A glycine, with no side chain to cover it, leaves a shallow hollow among the hydrophobic residues of a helix in ribosome-binding factor A from Coprothermobacter. That helix and a few nearby strands form most of the site for a 69-residue minibinder. The structures and effects described here come from computer prediction, and no binding has been measured.

Target sequence: MKPLRKERLQQAIKQELSKILLEDMNDERLKFVTITDVELSDDQKYLKVYFSTMPGKNSEQILQSLERVKGYVSGEVARTLRLRFAPEIKFELDNSIERGVRMVKLLEDLEKKDEVKEDESHEDESTDHTEETNEEP

Starting binder: SEIEKRIEKYKRKLSPEQLEILEKITEKLKKINRKEAEELLLKEIEKMPDTAFSKALYLIVMKRIIENQ

The two are predicted to dock like this:
């Protein structure tokens, strides 16, 4: 399948998945699911679906709800978009925001490490060791 | 500027929240000259799904590596 045609088909699948989860399901937990990306295999037999949830929602429970409906969702997507196959869906949690925030913190720690070294040599020498056991069990 | 054009292509697909994070990382990388930053970010990117966001992040790190040679 040509790259542009595959990209357009994947966007259509993403939109249809979002519609199905919002409108066709009785499980209220699925209304808090955002489809962030999809990846369709070249033979169209396999579909990886990336999703995120709102903060504070139980992602494991939501994944279980998604797994329970994946047969129905696959069939609807294939019917509506006239796919060659009802693809085998794998749902995968997309933690990219959380990882992005972690990346910012990693860079902040590197930046702060240079800054603290200069501040320590300037401020004082009496910085004590009250904080050396911040490791928890 | 091919790498910049690819970055902008992926940025168009990102949510406002993802864009904010991308811009924060870009600005902090300008302030940090340590190669350690590149290695740490690449390790995190490897753990992300292969989406527009992770692709944009990867290209930002690669652009820095190329420009610092």
């Amino acid at each position: 399948m040509k790259p542009l045609r595959k990209e357009r088909l994947q966007q259509a699948i993403k939109q249809e998945l979002s519609k199905i989860l919002l409108e066709d399901m009785n499980d209220e937990r699925l209304k808090f699911v955002t489809i962030t990306d999809v990846e369709l295999s070249d033979d169209q037999k396999y579909l990886k679906v990336y999703f995120s949830t709102m903060p504070g929602k139980n992602s494991e429970q939501i994944l279980q709800s998604l797994e329970r409906v994946k047969g129905y969702v696959s069939g609807e997507v294939a019917r509506t978009l006239r796919l060659r196959f009802a693809p085998e869906i794998k749902f995968e949690l997309d933690n990219s925001i959380e990882r992005g925030v972690r990346m910012v913190k990693l860079l902040e720690d590197l930046e702060k490490k240079d800054e603290v070294k200069e501040d320590e040599s300037h401020e004082d020498e009496s910085t004590d060791h009250t904080e050396e056991t911040n490791e928890e069990p | 500027s091919e790498i910049e054009k690819r970055i902008e292509k992926y940025k168009r697909k990102l949510s406002p929240e993802q864009l904010e994070i991308l811009e924060k990382i870009t600005e902090k990388l300008k302030k940090i000259n340590r190669k350690e930053a590149e290695e740490l970010l690449l390790k995190e990117i490897e753990k992300m799904p292969d989406t527009a966001f992770s692709k944009a992040l990867y290209l930002i790190v690669m652009k820095r590596i190329i420009e610092n040679q």

The glycine is target G100, which shares a helical face with I97, M103, V104, L107 and L110. Target R99, E111 and D114 add charge at the edges. The binder lays its second and third helices along this face. Each mutant is made from, and compared with, the current lead, which at first is the starting binder.

For the L40W and F53I mutant, we'd expect binding on par with the current lead's. Tryptophan keeps the leucine's contact with target L110 and also reaches L106, while the smaller I53 only grazes target S96. The two effects may be minor or may cancel, and neither change is kept.

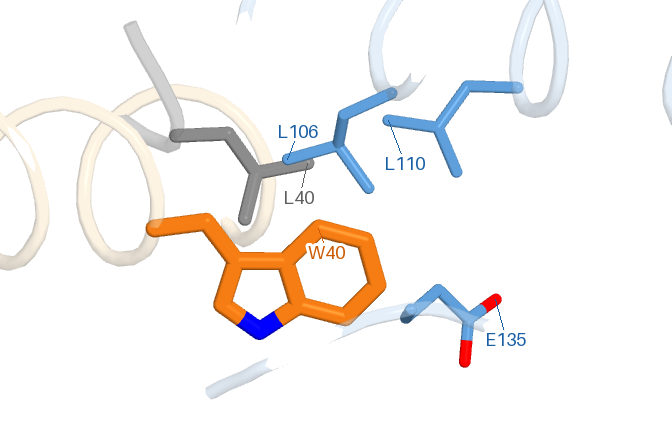
L40W beside target L106 and L110, with the old side chain in gray, the new one in orange and target residues in blue. These views use one predicted model apiece and draw its polar contacts as dashes; the text follows the consensus of the predictions, so the two can differ.

In the presence of E36D, predicted binding appears unaffected. The shorter acid all but loses target L110, and binder R34 now rests against that leucine. The glutamate's contact seems dispensable, but the lead stays as it is.

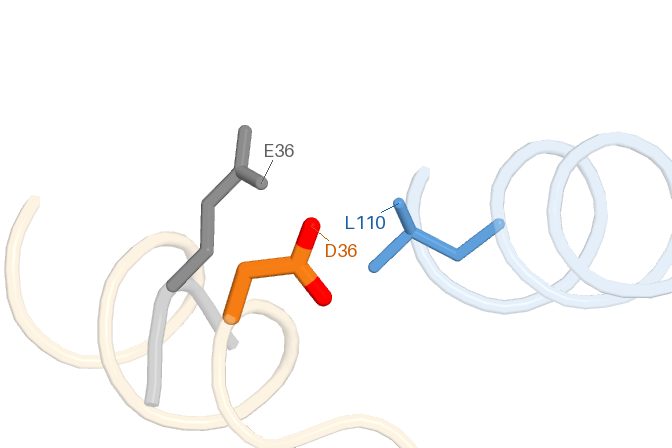
E36D next to target L110.

Swapped into the current lead, I21D and L41Q severely impair predicted binding. I21 normally covers target I97 and G100, and L41 lies against target M103 and L107; the mutant cannot be placed reliably at all. Burying polar groups against this greasy surface is probably costly, though the blame cannot be divided between the changes.

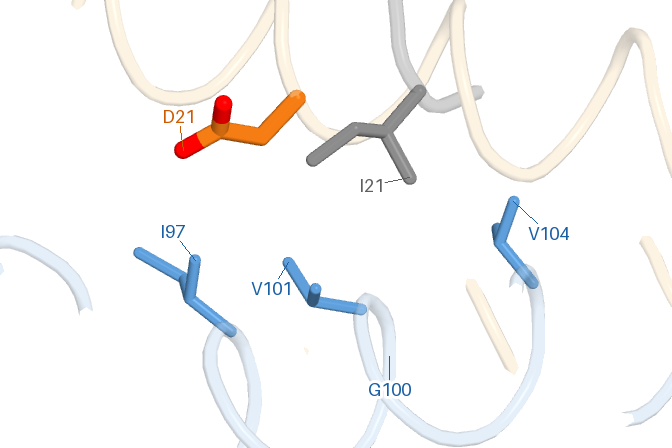
I21D with target I97, G100, V101 and V104.

Once K28M and D50Q are made, the binder is predicted to grip the target about as tightly as the current lead does. Methionine stays against target L107 and E108 but gives up V104 and the salt bridge to E111. Binder position 50 only skims the target with either residue. The salt bridge looks optional, perhaps because water competes for it.

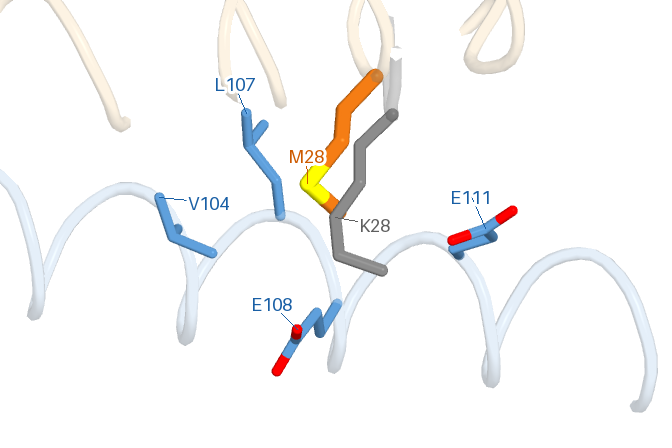
K28M with target V104, L107, E108 and E111.

If the binder carries I25V, it is expected to bind just as strongly. Isoleucine spans target M103, V104 and L107, whereas valine, a carbon smaller, holds only L107. Binder K24 settles against V104, which may make up the difference.

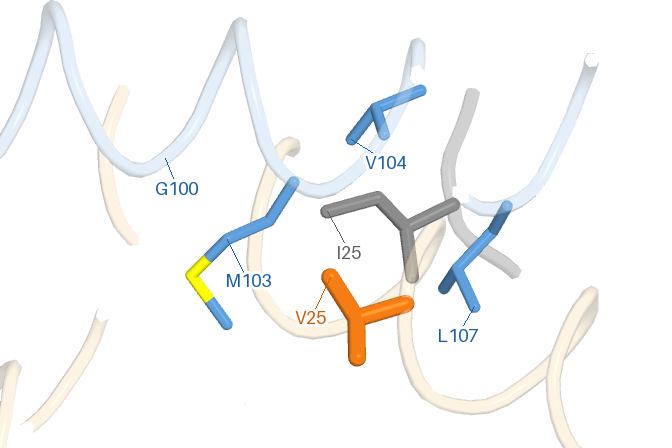
I25V facing target G100, M103, V104 and L107.

In the K28D and L40H mutant, computed binding is preserved. Aspartate still touches target L107, but trades the lysine's salt bridge for a negative charge near target E108 and E111. At binder position 40, the contact moves from target L110 to L106. Binder K31 now reaches E111 and may soften the repulsion.

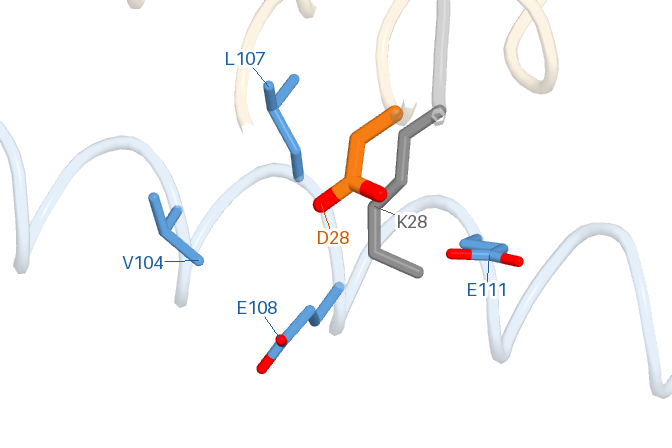
K28D with target V104, L107, E108 and E111.

With E36D and E44R together, we'd expect binding to match the current lead's. Arginine forfeits the glutamate's salt bridges to target R99 and R102 but still lies along M103 and L106, and binder D36 makes no lasting contact. The binder shifts, and its R34 parts from target D114. These ion pairs apparently contribute little on balance.

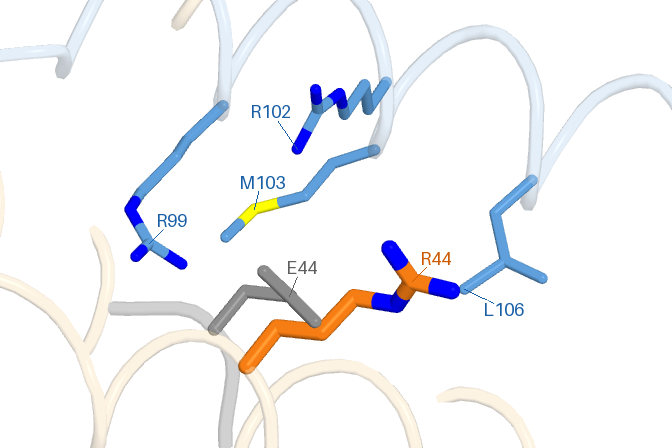
E44R among target R99, R102, M103 and L106.

In the presence of K13G and E44D, modelled binding appears enhanced. Binder position 13 exchanges a salt bridge with target E7 for a backbone hydrogen bond to target K14, possibly because glycine lets the loop bend more freely. D44 keeps target R99 and M103 but no longer reaches R102 or L106. Neither change is tested alone, and both pass into the new lead.

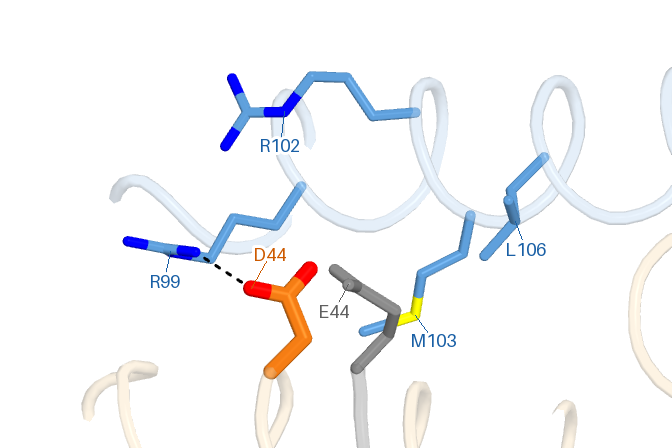
E44D among target R99, R102, M103 and L106.

Swapped into the current lead, A37L boosts predicted binding. Alanine, on the binder's third helix, scarcely reaches target L107 and L110, whereas leucine sits against L107. A few contacts farther along the binder loosen, but filling this hydrophobic gap seems to outweigh them. L37 is carried forward.

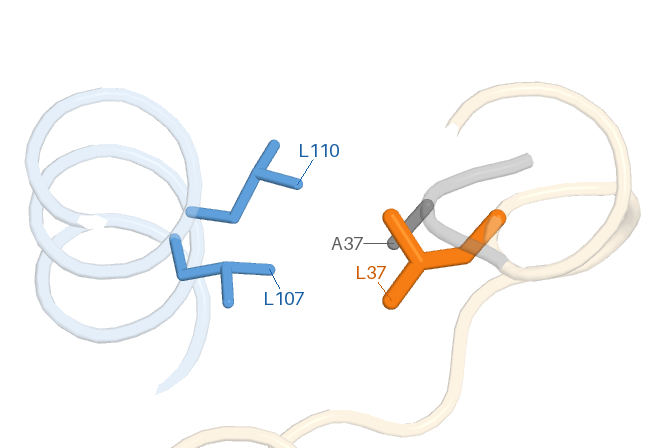
A37L beside target L107 and L110.

Once L29I and I32F are made, the binder is predicted to grip far more loosely than the current lead does. I29 draws back from target L107, and F32 keeps L107 but loses the isoleucine's hold on target L110 and E111. Binder I25 and L37 also come away from L107, which suggests that the bulky ring, the altered branching or both disturb the cluster around it.

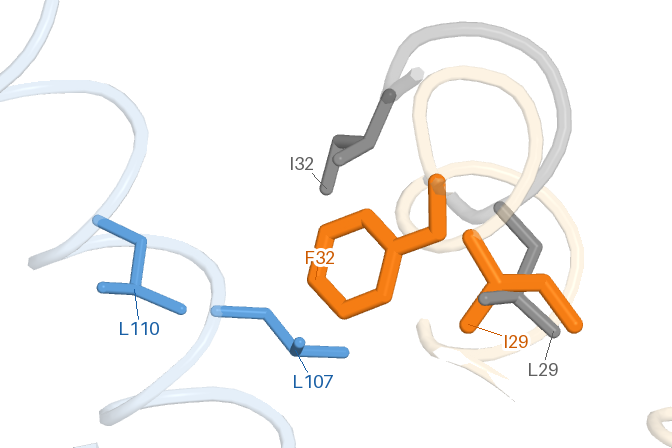
I32F and L29I near target L107 and L110, with the old binder laid onto the new pose.

If the binder takes Q18R and R34K, it is expected to bind much less strongly. R18 keeps the glutamine's contact with target I97 and adds a salt bridge to D94 and a hydrogen bond to S96. K34 rests on target L110 instead of pairing with D114, and the bond from binder G13 to target K14 disappears. The contacts do not readily explain so large a drop.

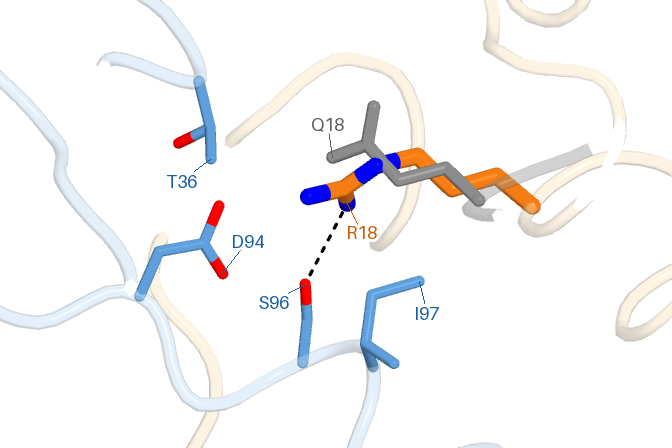
Q18R with target T36, D94, S96 and I97.

In the S15I and L29M mutant, computed binding is enhanced. Serine has no steady partner, while isoleucine brushes target K14, T34, I35 and I97. Methionine touches target L107 more lightly than leucine does. Extra nonpolar cover near the target's strands is a plausible reason, although these contacts are faint and the changes are not separated. Both join the lead.

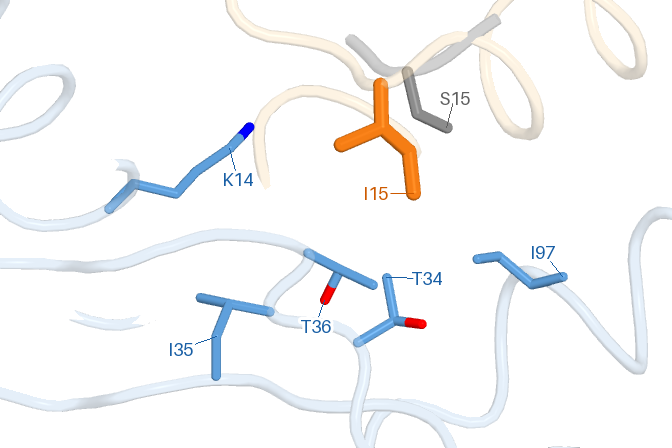
S15I near target K14, T34, I35, T36 and I97.

For the L14K and I21R mutant, we'd expect binding to be far weaker than the current lead's. No dependable bound arrangement emerges. Binder L14 only grazes target K14, but I21 fits over target I97 and G100, where a long, charged arginine is likely a poor match. The new lysine may also contribute.

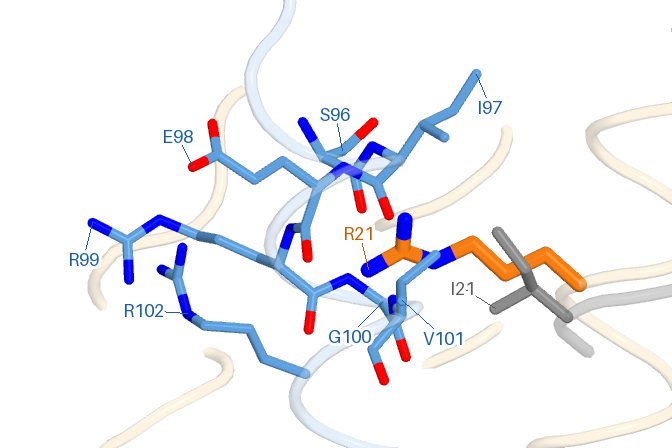
I21R laid onto the earlier design's pose, along target S96 to R102.

In the presence of Q18H and I25L, predicted binding appears unchanged. Histidine retains target I97, adds target T36 and forms a hydrogen bond to S96. Leucine keeps target M103 and V104 but lets go of L107, as does binder L37, and the salt bridge to target D114 opens. Gains and losses may balance, and neither change is kept.

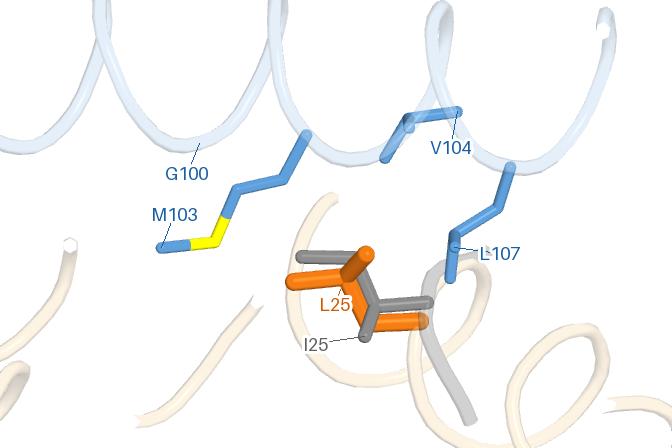
I25L facing target G100, M103, V104 and L107.

Swapped into the current lead, I32V and D44E do not appreciably alter modelled binding. Valine keeps target L107 and L110 and also touches E111, while glutamate meets target R99 and M103 just as aspartate does. Either acid seems to serve, which hints, without proving, that the earlier gain owes more to K13G than to E44D.

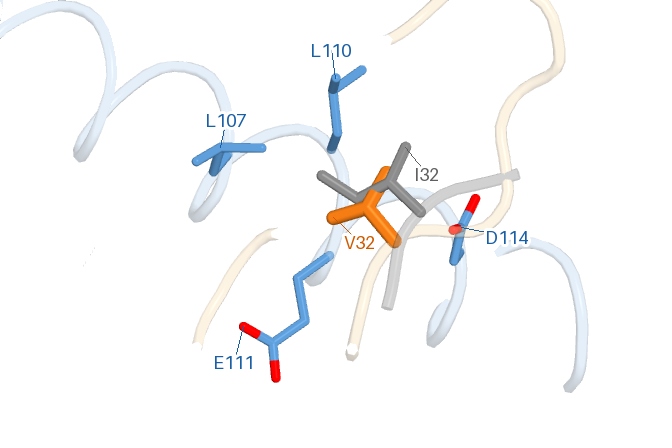
I32V with target L107, L110, E111 and D114.

Once L41Y and T51V are made, the binder is expected to hold the target more loosely than the current lead does. Valine, close to threonine in shape, keeps the contacts with target D37 and Y50. Tyrosine nearly loses the leucine's contact with target M103, and binder L37 leaves target L107. A poorly fitting ring is the likelier cause, though it is not tested alone.

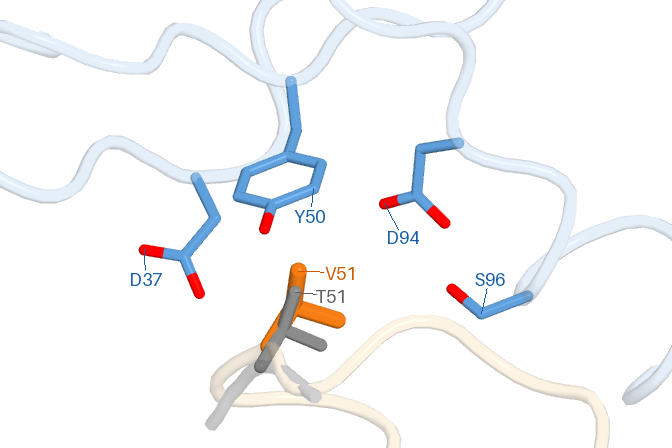
T51V with target D37, Y50, D94 and S96.

If the binder is given K31E and F53R, it is predicted to bind far less strongly. In the lead, K31 pairs with target E111 and F53 rests on target S96; the mutant has no reliable placement. Glutamate would set acid against acid, and arginine would put charge on a surface that accepts phenylalanine or isoleucine. Either could be responsible.

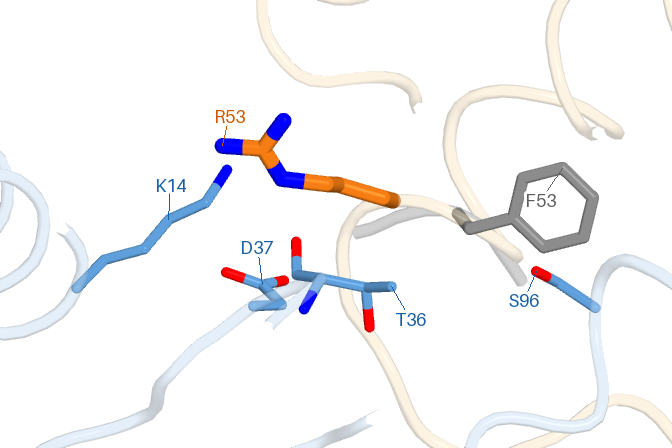
F53R near target K14, T36, D37 and S96.

In the I21A mutant, computed binding is diminished. Alanine loses the isoleucine's contacts with target I97 and G100 and merely brushes V104. This lone change adds no charge or polarity, so it suggests that the hollow over the glycine needs hydrophobic bulk from the binder.

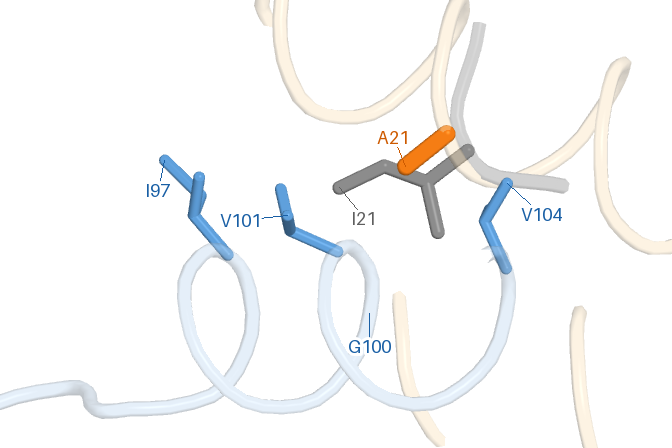
I21A with target I97, G100, V101 and V104.

For the I15F and I21Q mutant, we'd expect much weaker binding than the current lead's. Phenylalanine turns light touches into fuller contact with target K14, T34, I35 and T36. Glutamine stays over target G100 and hydrogen bonds to the backbone of I97, while binder M48 leaves target S96. The new bond probably cannot replace isoleucine's nonpolar fit, although F15 is not ruled out as a cause.

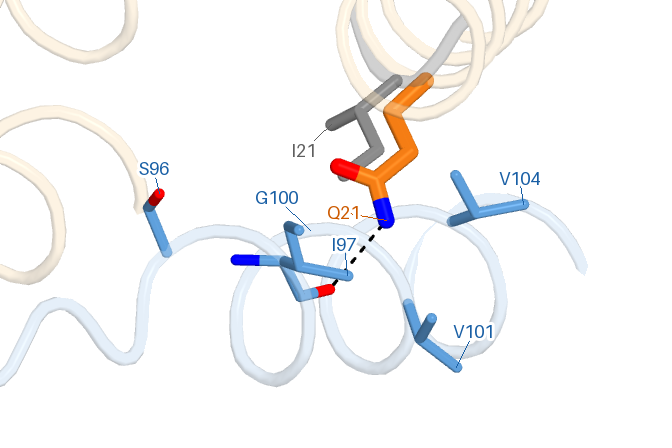
I21Q with target S96, I97, G100, V101 and V104.

The best design overall carries K13G, S15I, L29M, A37L and E44D. It is predicted to bind far better than the starting binder, and its interface is modelled with confidence.

Final binder: SEIEKRIEKYKRGLIPEQLEILEKITEKMKKINRKELEELLLKDIEKMPDTAFSKALYLIVMKRIIENQ

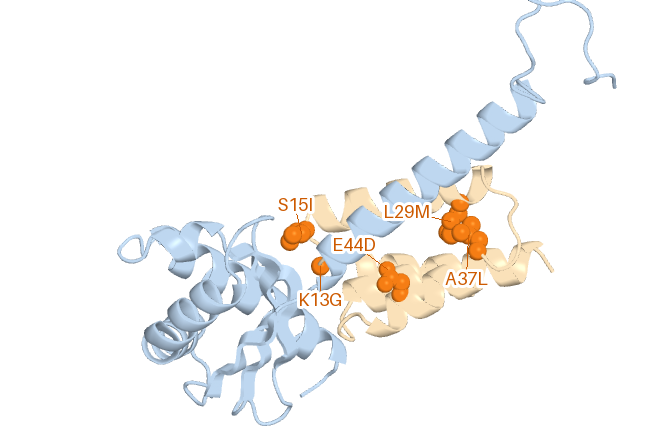
The final complex, with the target in pale blue, the binder in pale orange and the side chains that differ from the start as orange spheres.

The predictions favor a strip of medium-sized aliphatic side chains along the target helix from I97 to L110. The clearest cases, each backed by a lone change, are isoleucine at binder position 21, over target I97 and G100, and leucine at binder position 37, against target L107. Binder L41, I25 and I32 complete the strip, with valine or leucine tolerated at 25 and valine at 32. On the evidence of paired changes, the predictions also favor binder G13 and I15 in the loop near target K14, along with binder M29.

Charge at the rim is more flexible. The final binder pairs K28 and K31 with target E111, R34 with target D114, and D44 with target R99, yet mutants that reverse the charge at 28 or 44 of the starting binder leave predicted binding about level. The main thing to avoid is a small, polar or charged residue at binder position 21. Glutamine or tyrosine at 41 is also suspect, as are the pairs L29I with I32F, Q18R with R34K, and K31E with F53R.